Shaping a nanobody against ribosomal RNA large subunit methyltransferase H

A tryptophan, set in a loop between a threonine and a proline, is the landmark of this site on ribosomal RNA large subunit methyltransferase H from Alphaproteobacteria. The site also takes in helices bearing both hydrophobic and charged side chains.

The target sequence: MQLGIIAVGQMRGAGEMPLVEEFHQRIEASGRQLGISGLSIIELREKRALTGGDKKRSENALIADALARRSGPLIVLDETGTSLTSRAFADKLQGWIERGDSDVTFVIGGADGLDDAIRARADLVLSFGPMTWPHMLARVLLCEQLWRAISILTRHPYHRD

The starting nanobody: DVQLVESGGGLVQAGGSLRLSCAASGFTSSDDFYYWGRQAPGKGREWVSGIFEPRGFIYYADSVKGRFTISRDNAKNTLYLQMNNLKPEDTALYYCARFSFDAMSASYWGQGTQVTVSS

Structure prediction before any mutation:
Amino acid sequence: MQLGIIAVGQMRGAGEMPLVEEFHQRIEASGRQLGISGLSIIELREKRALTGGDKKRSENALIADALARRSGPLIVLDETGTSLTSRAFADKLQGWIERGDSDVTFVIGGADGLDDAIRARADLVLSFGPMTWPHMLARVLLCEQLWRAISILTRHPYHRD
Amino acid sequence: DVQLVESGGGLVQAGGSLRLSCAASGFTSSDDFYYWGRQAPGKGREWVSGIFEPRGFIYYADSVKGRFTISRDNAKNTLYLQMNNLKPEDTALYYCARFSFDAMSASYWGQGTQVTVSS
Repeated sequence: MQLGIIAVGQMRGAGEMPLVEEFHQRIEASGRQLGISGLSIIELREKRALTGGDKKRSENALIADALARRSGPLIVLDETGTSLTSRAFADKLQGWIERGDSDVTFVIGGADGLDDAIRARADLVLSFGPMTWPHMLARVLLCEQLWRAISILTRHPYHRD
Repeated sequence: DVQLVESGGGLVQAGGSLRLSCAASGFTSSDDFYYWGRQAPGKGREWVSGIFEPRGFIYYADSVKGRFTISRDNAKNTLYLQMNNLKPEDTALYYCARFSFDAMSASYWGQGTQVTVSS
């Protein structure tokens, strides 16, 4: 099973990058015992100086194009989504592994958010609470939660009940 | 019960400084993400600064980077925000919050402390 994160924005030079890299390495190292072959972080960038609705449409078109190359469960991060506990999220991951899904894909939109069409395609719309998170920080939080879910399923002491 | 109590707000002239405090009680985990947000009248909540301990990660919004400094005193269970070179656009209700990794959400927040920056 391949984990994927489709995210708008480049992390190179960002202060968040070392933390994302640490969780990424832990996910790949421990995920193998669960049949997780890797984690891909796919960064999307609109190169034109667009604003407002034009930027949002272009970013969502980039996301849709990237999704066309992936199958299996689609999870969208959005403040309007469902809140889960880390245990409940780990149970979702376990279910996808047991079904034999080849891909599990997470989407983090840009600062202007996601189109309704992308949200409507999601098998799960996941919320980190009622606050709009900076998209780079949302990436850190998602990587931590993926590592935490794997730590739960592998009984690693990182997660303490 | 978990409680977060902000203090240290007030009226200050542009270019001035304030130090905000957030006293936390009713929980013992140091692994959660703690942060400051703010809300100006008629605007949505804006993320300001956060700290992950013991991971050593500190984040600042671009609008405050170089002017604000977040810190935490684990012995006092207190979060601080040192605000320097304040601008009128920094006028807002400032609140501290805790993101619970177990709940995957911002499960706790305070009532806020008002900061008003006069030109």

Nothing here is measured: structures and outcomes alike are computed predictions. Residues are numbered sequentially along each chain, not by an antibody scheme. Each round makes one mutation in the reference, the best binder so far, beginning with the starting nanobody.

Round 1. What is the predicted binding outcome of Phe99Asn, in CDR3?

Result: A large reduction. The binder's Phe99 rests against the target's Phe128, Trp133 and Leu141. With asparagine, the complex cannot be modelled reliably, probably because a short polar side chain covers this hydrophobic patch poorly.

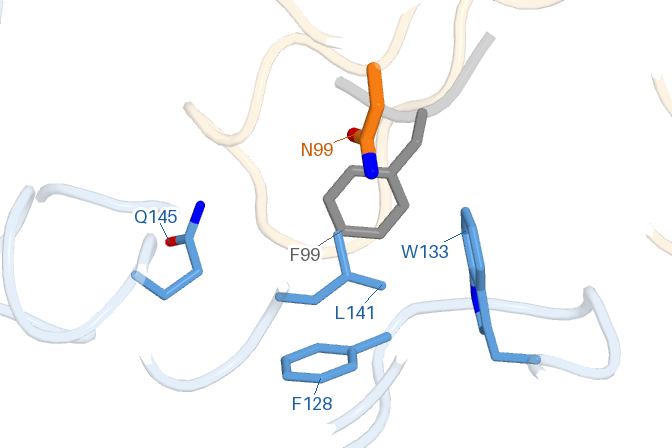
Phe99Asn, with the old side chain gray, the new one orange, and target Phe128, Trp133, Leu141 and Gln145 blue. Each close-up shows one of several predicted models, with close polar atoms joined by dashes; the text counts only contacts that most of the models share.

Round 2. Would Met104Tyr, also in CDR3, be expected to mature affinity?

Result: No, it severely erodes predicted affinity. The methionine lies among target Leu84, Phe89, Leu126, Phe128 and Gln145, whereas the variant has no dependable placement. A rigid ring may not fit where a flexible chain does.

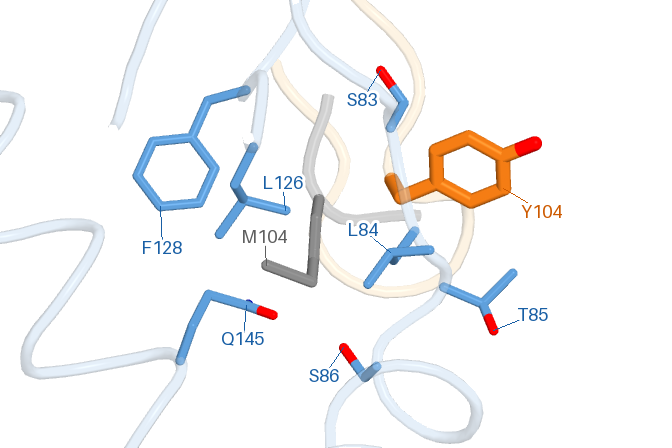
Met104Tyr beside target Leu84, Leu126, Phe128 and Gln145.

Round 3. Does Asp102Asn, in CDR3, reduce the binder's predicted affinity?

Result: No, it raises it, and the variant becomes the reference. Asparagine keeps the backbone pairing with target Ser86 and trades a salt bridge to target Arg148 for hydrogen bonds to that arginine, His159 and the Arg160 backbone. The negative charge appears dispensable.

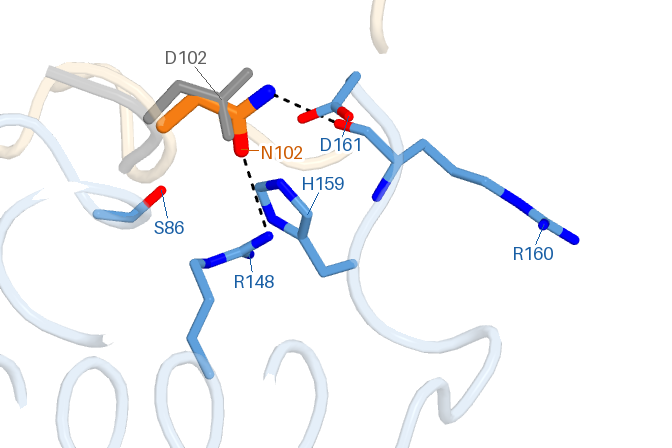
Asp102Asn near target Ser86, Arg148, His159 and Arg160.

Round 4. Where is the Asn102Ala variant predicted to land relative to the reference?

Result: Above it, so alanine is carried forward. Of the asparagine's hydrogen bonds, only a backbone link to target Ser86 remains. However, the backbone of binder Phe101 now bonds to target Arg148, and binder Met104 gains target Thr85 and Ser86 while leaving Leu126. A small residue may let the loop settle more favorably.

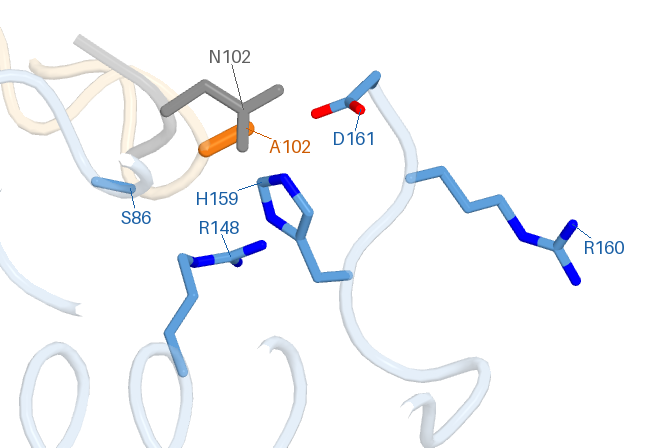
Asn102Ala with target Ser86, Arg148, His159 and Arg160.

Round 5. What is the computed effect on binding of Phe101Gln, in CDR3?

Result: A large reduction. Glutamine retains backbone hydrogen bonds to target Ser86 and Gln145 and still touches Glu144, but loses the contact with Leu141 and the bond to Arg148. An amide is probably a poor substitute for a ring against leucine.

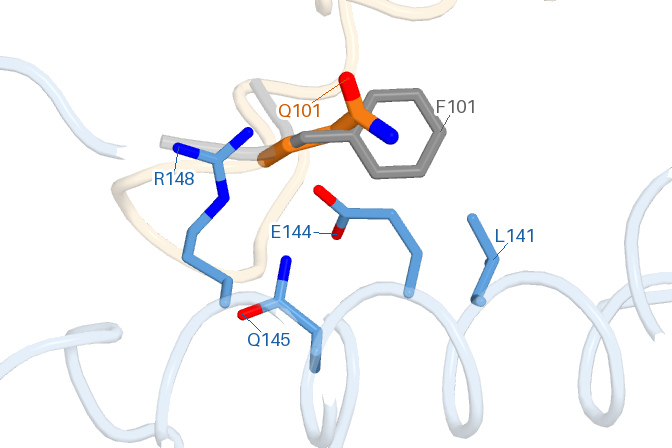
Phe101Gln beside target Leu141, Glu144, Gln145 and Arg148.

Round 6. Would Ala102Tyr be predicted to count as an affinity-maturing mutation?

Result: No, modelled affinity falls. Tyrosine adds hydrogen bonds and reaches target Arg148, His159 and Arg160, yet binder Phe101 loses its backbone bond to target Arg148. Extra contacts need not help, and here the bulk may disturb the loop.

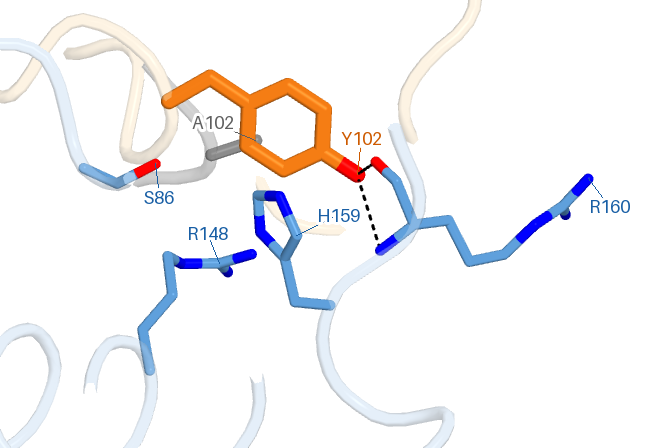
Ala102Tyr near target Ser86, Arg148, His159 and Arg160.

Round 7. Does Phe99Val reduce the binder's modelled affinity?

Result: Yes, sharply, and no trustworthy bound arrangement emerges. Valine is hydrophobic but presumably too short to span target Phe128, Trp133 and Leu141 as the ring does. Together with the asparagine variant, this suggests that size and shape matter here.

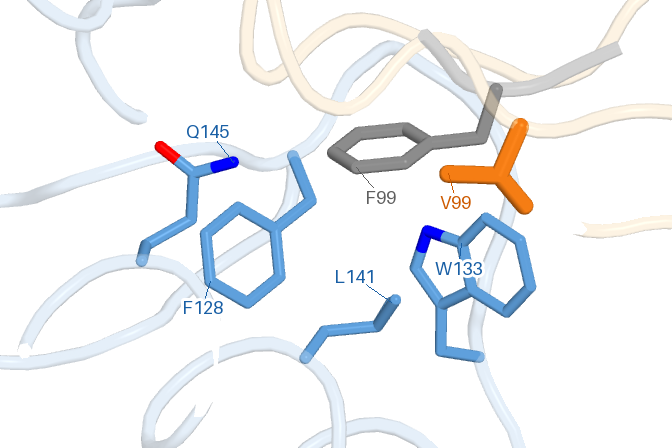
Phe99Val with target Phe128, Trp133, Leu141 and Gln145.

Round 8. Where does Phe57Ile, in CDR2, land against the reference in the predictions?

Result: Far below it. The phenylalanine covers target Gly15, Glu16, Leu19 and Leu137, while isoleucine reaches only Leu19. Binder Tyr59 picks up target Glu16, but that apparently cannot make up for losing a broad, flat ring.

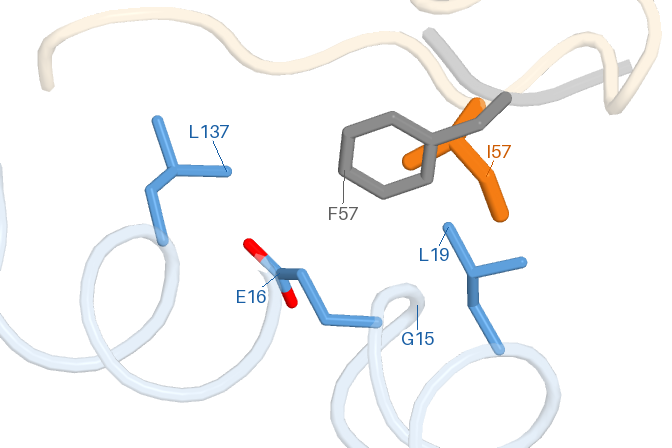
Phe57Ile beside target Gly15, Glu16, Leu19 and Leu137.

Round 9. What binding outcome is predicted for Arg55Ile, in CDR2?

Result: A large reduction. The arginine leans on target Leu19 and forms a salt bridge with Glu22. Isoleucine keeps Leu19 and adds target Phe23, but the added hydrophobic contact seems not to repay the lost charge pair.

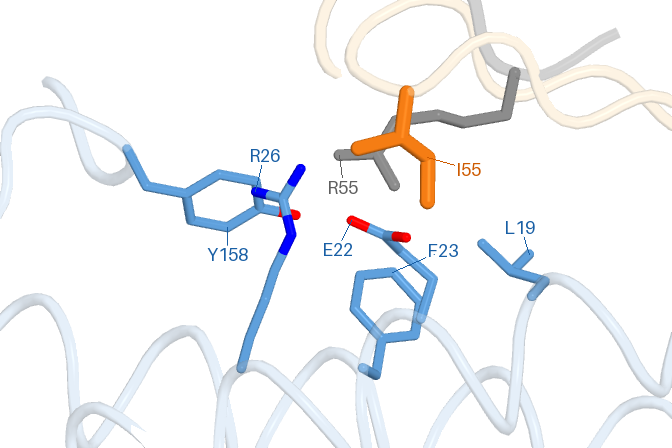
Arg55Ile near target Leu19, Glu22, Phe23 and Arg26.

Round 10. Would Met104Glu be expected to mature affinity?

Result: No, predicted affinity drops steeply. The methionine now nestles against target Thr85, Ser86, Phe89, Phe128 and Gln145, while the glutamate variant cannot be placed with confidence. Stripping water from a carboxylate in this partly aromatic pocket is likely to be costly.

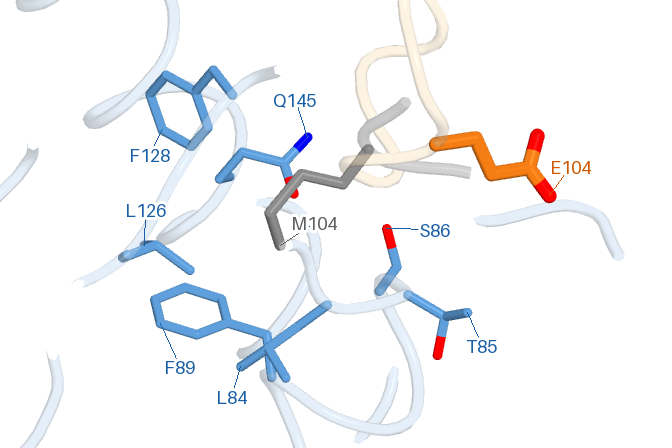
Met104Glu among target Thr85, Ser86, Phe89, Phe128 and Gln145.

Round 11. Does Tyr35Arg, in CDR1, reduce computed affinity for the target?

Result: Yes, greatly. The tyrosine lies against the target's landmark Trp133, and with arginine the binding geometry becomes uncertain. Arginine can stack on tryptophan, but this spot seems to prefer a neutral ring.

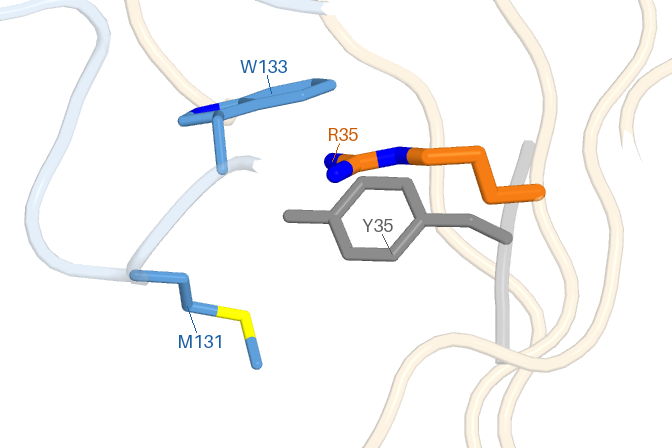
Tyr35Arg beside target Met131 and Trp133.

Round 12. Where is Met104Arg predicted to land relative to the reference?

Result: Far below it. Methionine's fit against target Phe89 and Phe128 gives way to a complex too uncertain to interpret. Both charges and a bulky ring have now fared badly, suggesting a pocket suited to a slim, nonpolar chain.

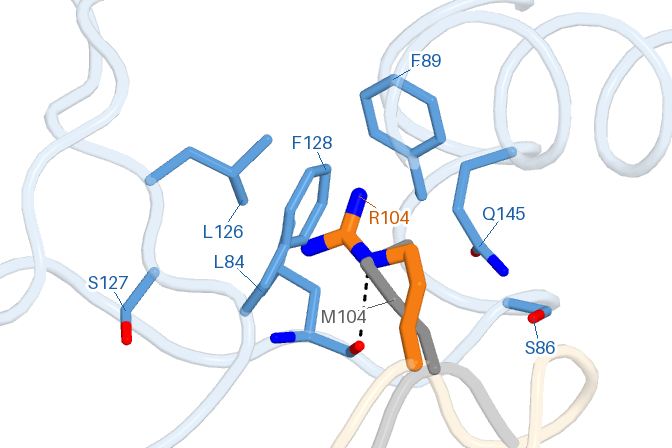
Met104Arg among target Leu84, Phe89, Leu126 and Phe128.

Round 13. What is the modelled binding outcome of Phe101Gly?

Result: A large reduction. Backbone hydrogen bonds to target Ser86 and Gln145 survive, but the bond to Arg148 goes, as do the ring's contacts with Leu141 and Glu144. As with glutamine, the remaining backbone bonds appear insufficient, and glycine may also loosen the loop.

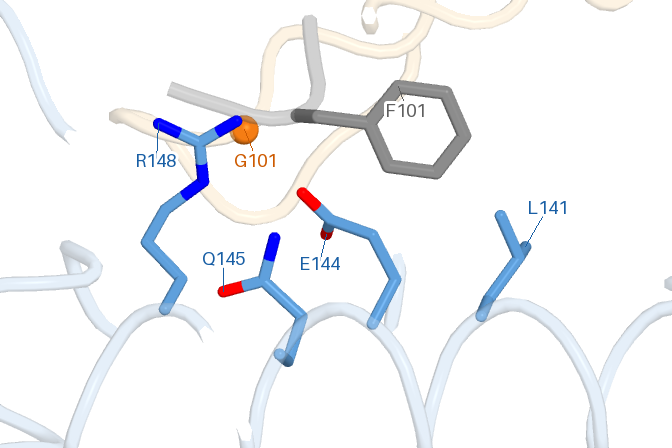
Phe101Gly with target Leu141, Glu144, Gln145 and Arg148.

Round 14. Would Arg55Ser be predicted to mature affinity?

Result: No, it erodes computed affinity. Serine only grazes target Leu19 and loses the salt bridge to Glu22, again pointing to the value of arginine's length and charge. The contacts do not explain why it costs less than isoleucine.

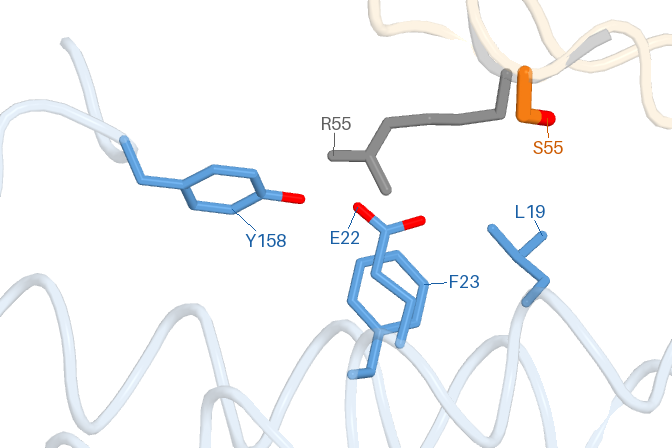
Arg55Ser near target Leu19, Glu22, Phe23 and Tyr158.

Round 15. Does Phe99Tyr reduce the binder's predicted affinity?

Result: No, it leaves it about as it is, and the reference keeps phenylalanine. Tyrosine preserves the contacts with target Phe128, Trp133 and Leu141 and adds a hydrogen bond to Gln145. That bond may merely offset the cost of burying a hydroxyl.

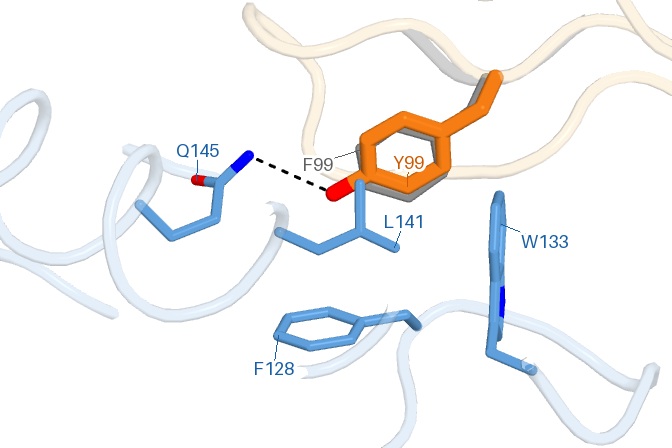
Phe99Tyr beside target Phe128, Trp133, Leu141 and Gln145.

Round 16. Where do the predictions place Phe99Trp relative to the reference?

Result: Above it, making this the new reference. Tryptophan meets the same target residues, Phe128, Trp133 and Leu141, while binder Met104 regains target Leu126. The larger ring system plausibly fills the patch more completely.

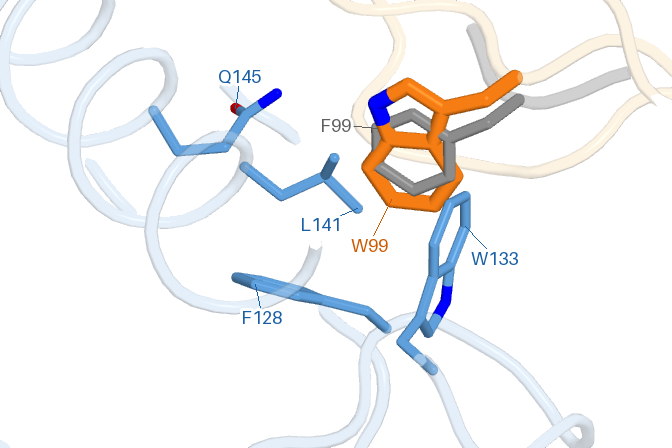
Phe99Trp with target Phe128, Trp133, Leu141 and Gln145.

Round 17. What is the expected binding outcome of Arg55Asn?

Result: A large predicted reduction. Asparagine scarcely reaches target Leu19 and gives up the salt bridge to Glu22. The arginine sits close to the like charge of target Arg26, but its favorable contacts seem to outweigh any repulsion.

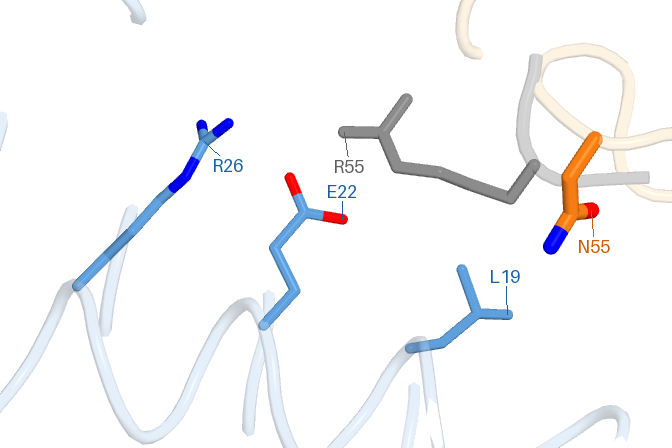
Arg55Asn near target Leu19, Glu22 and Arg26.

Round 18. Would Ala103Leu, in CDR3, be expected to mature affinity?

Result: No, predicted affinity declines, and alanine stays. Both side chains merely brush target Leu84, Thr85 and Ser86, and binder Phe101 even gains a backbone hydrogen bond to that serine. The contacts leave this loss unexplained.

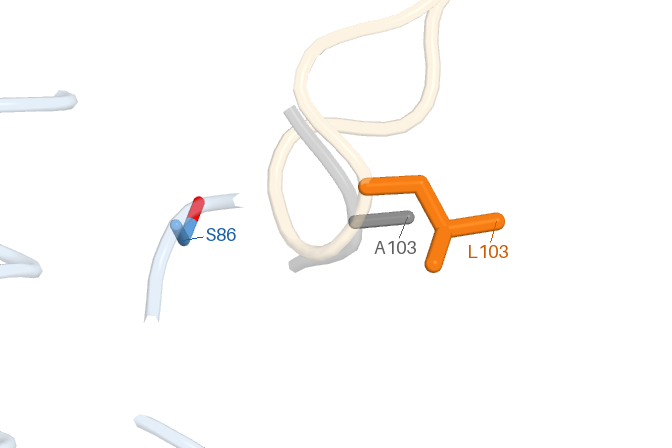
Ala103Leu beside target Ser86.

The best design overall is the reference from round 16. It differs from the start by Phe99Trp and Asp102Ala, is predicted to bind far better, and has a confidently modelled interface.

Its sequence: DVQLVESGGGLVQAGGSLRLSCAASGFTSSDDFYYWGRQAPGKGREWVSGIFEPRGFIYYADSVKGRFTISRDNAKNTLYLQMNNLKPEDTALYYCARWSFAAMSASYWGQGTQVTVSS

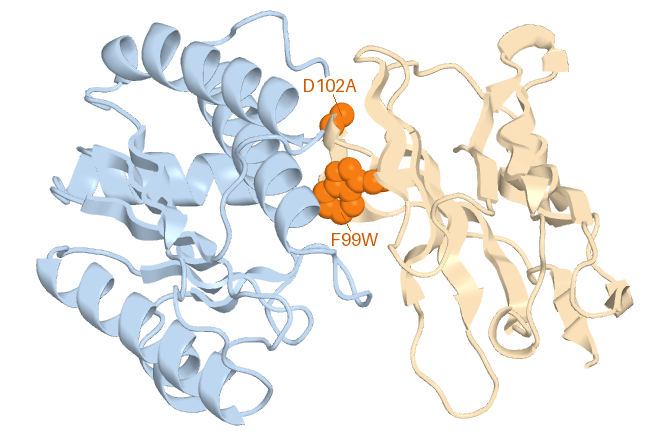
The whole final complex, with the target pale blue, the binder pale orange, and the binder's changed side chains, Trp99 and Ala102, as orange spheres.

The predictions favor a binder that anchors CDR3 with hydrophobic side chains. Position 99 needs an aromatic ring against target Phe128, Trp133 and Leu141, with tryptophan the best of those tried. Position 101 favors phenylalanine over target Leu141 and Glu144, and position 104 favors flexible methionine beside target Phe89, Leu126 and Phe128. Between them, small alanines do best at 102 and 103.

Outside CDR3, the predictions favor Tyr35 against target Trp133, Phe57 across target Leu19 and Leu137, and a long, positive Arg55 paired with target Glu22. The binder's Phe33, Trp47 and Tyr59 also line the interface around target Trp133, Pro134 and Leu137, though no round tests them. The changes to avoid are replacing the interface rings with nonaromatic side chains, putting a charge or a bulky ring at 104, enlarging 102 or 103, and giving up the salt bridge at 55.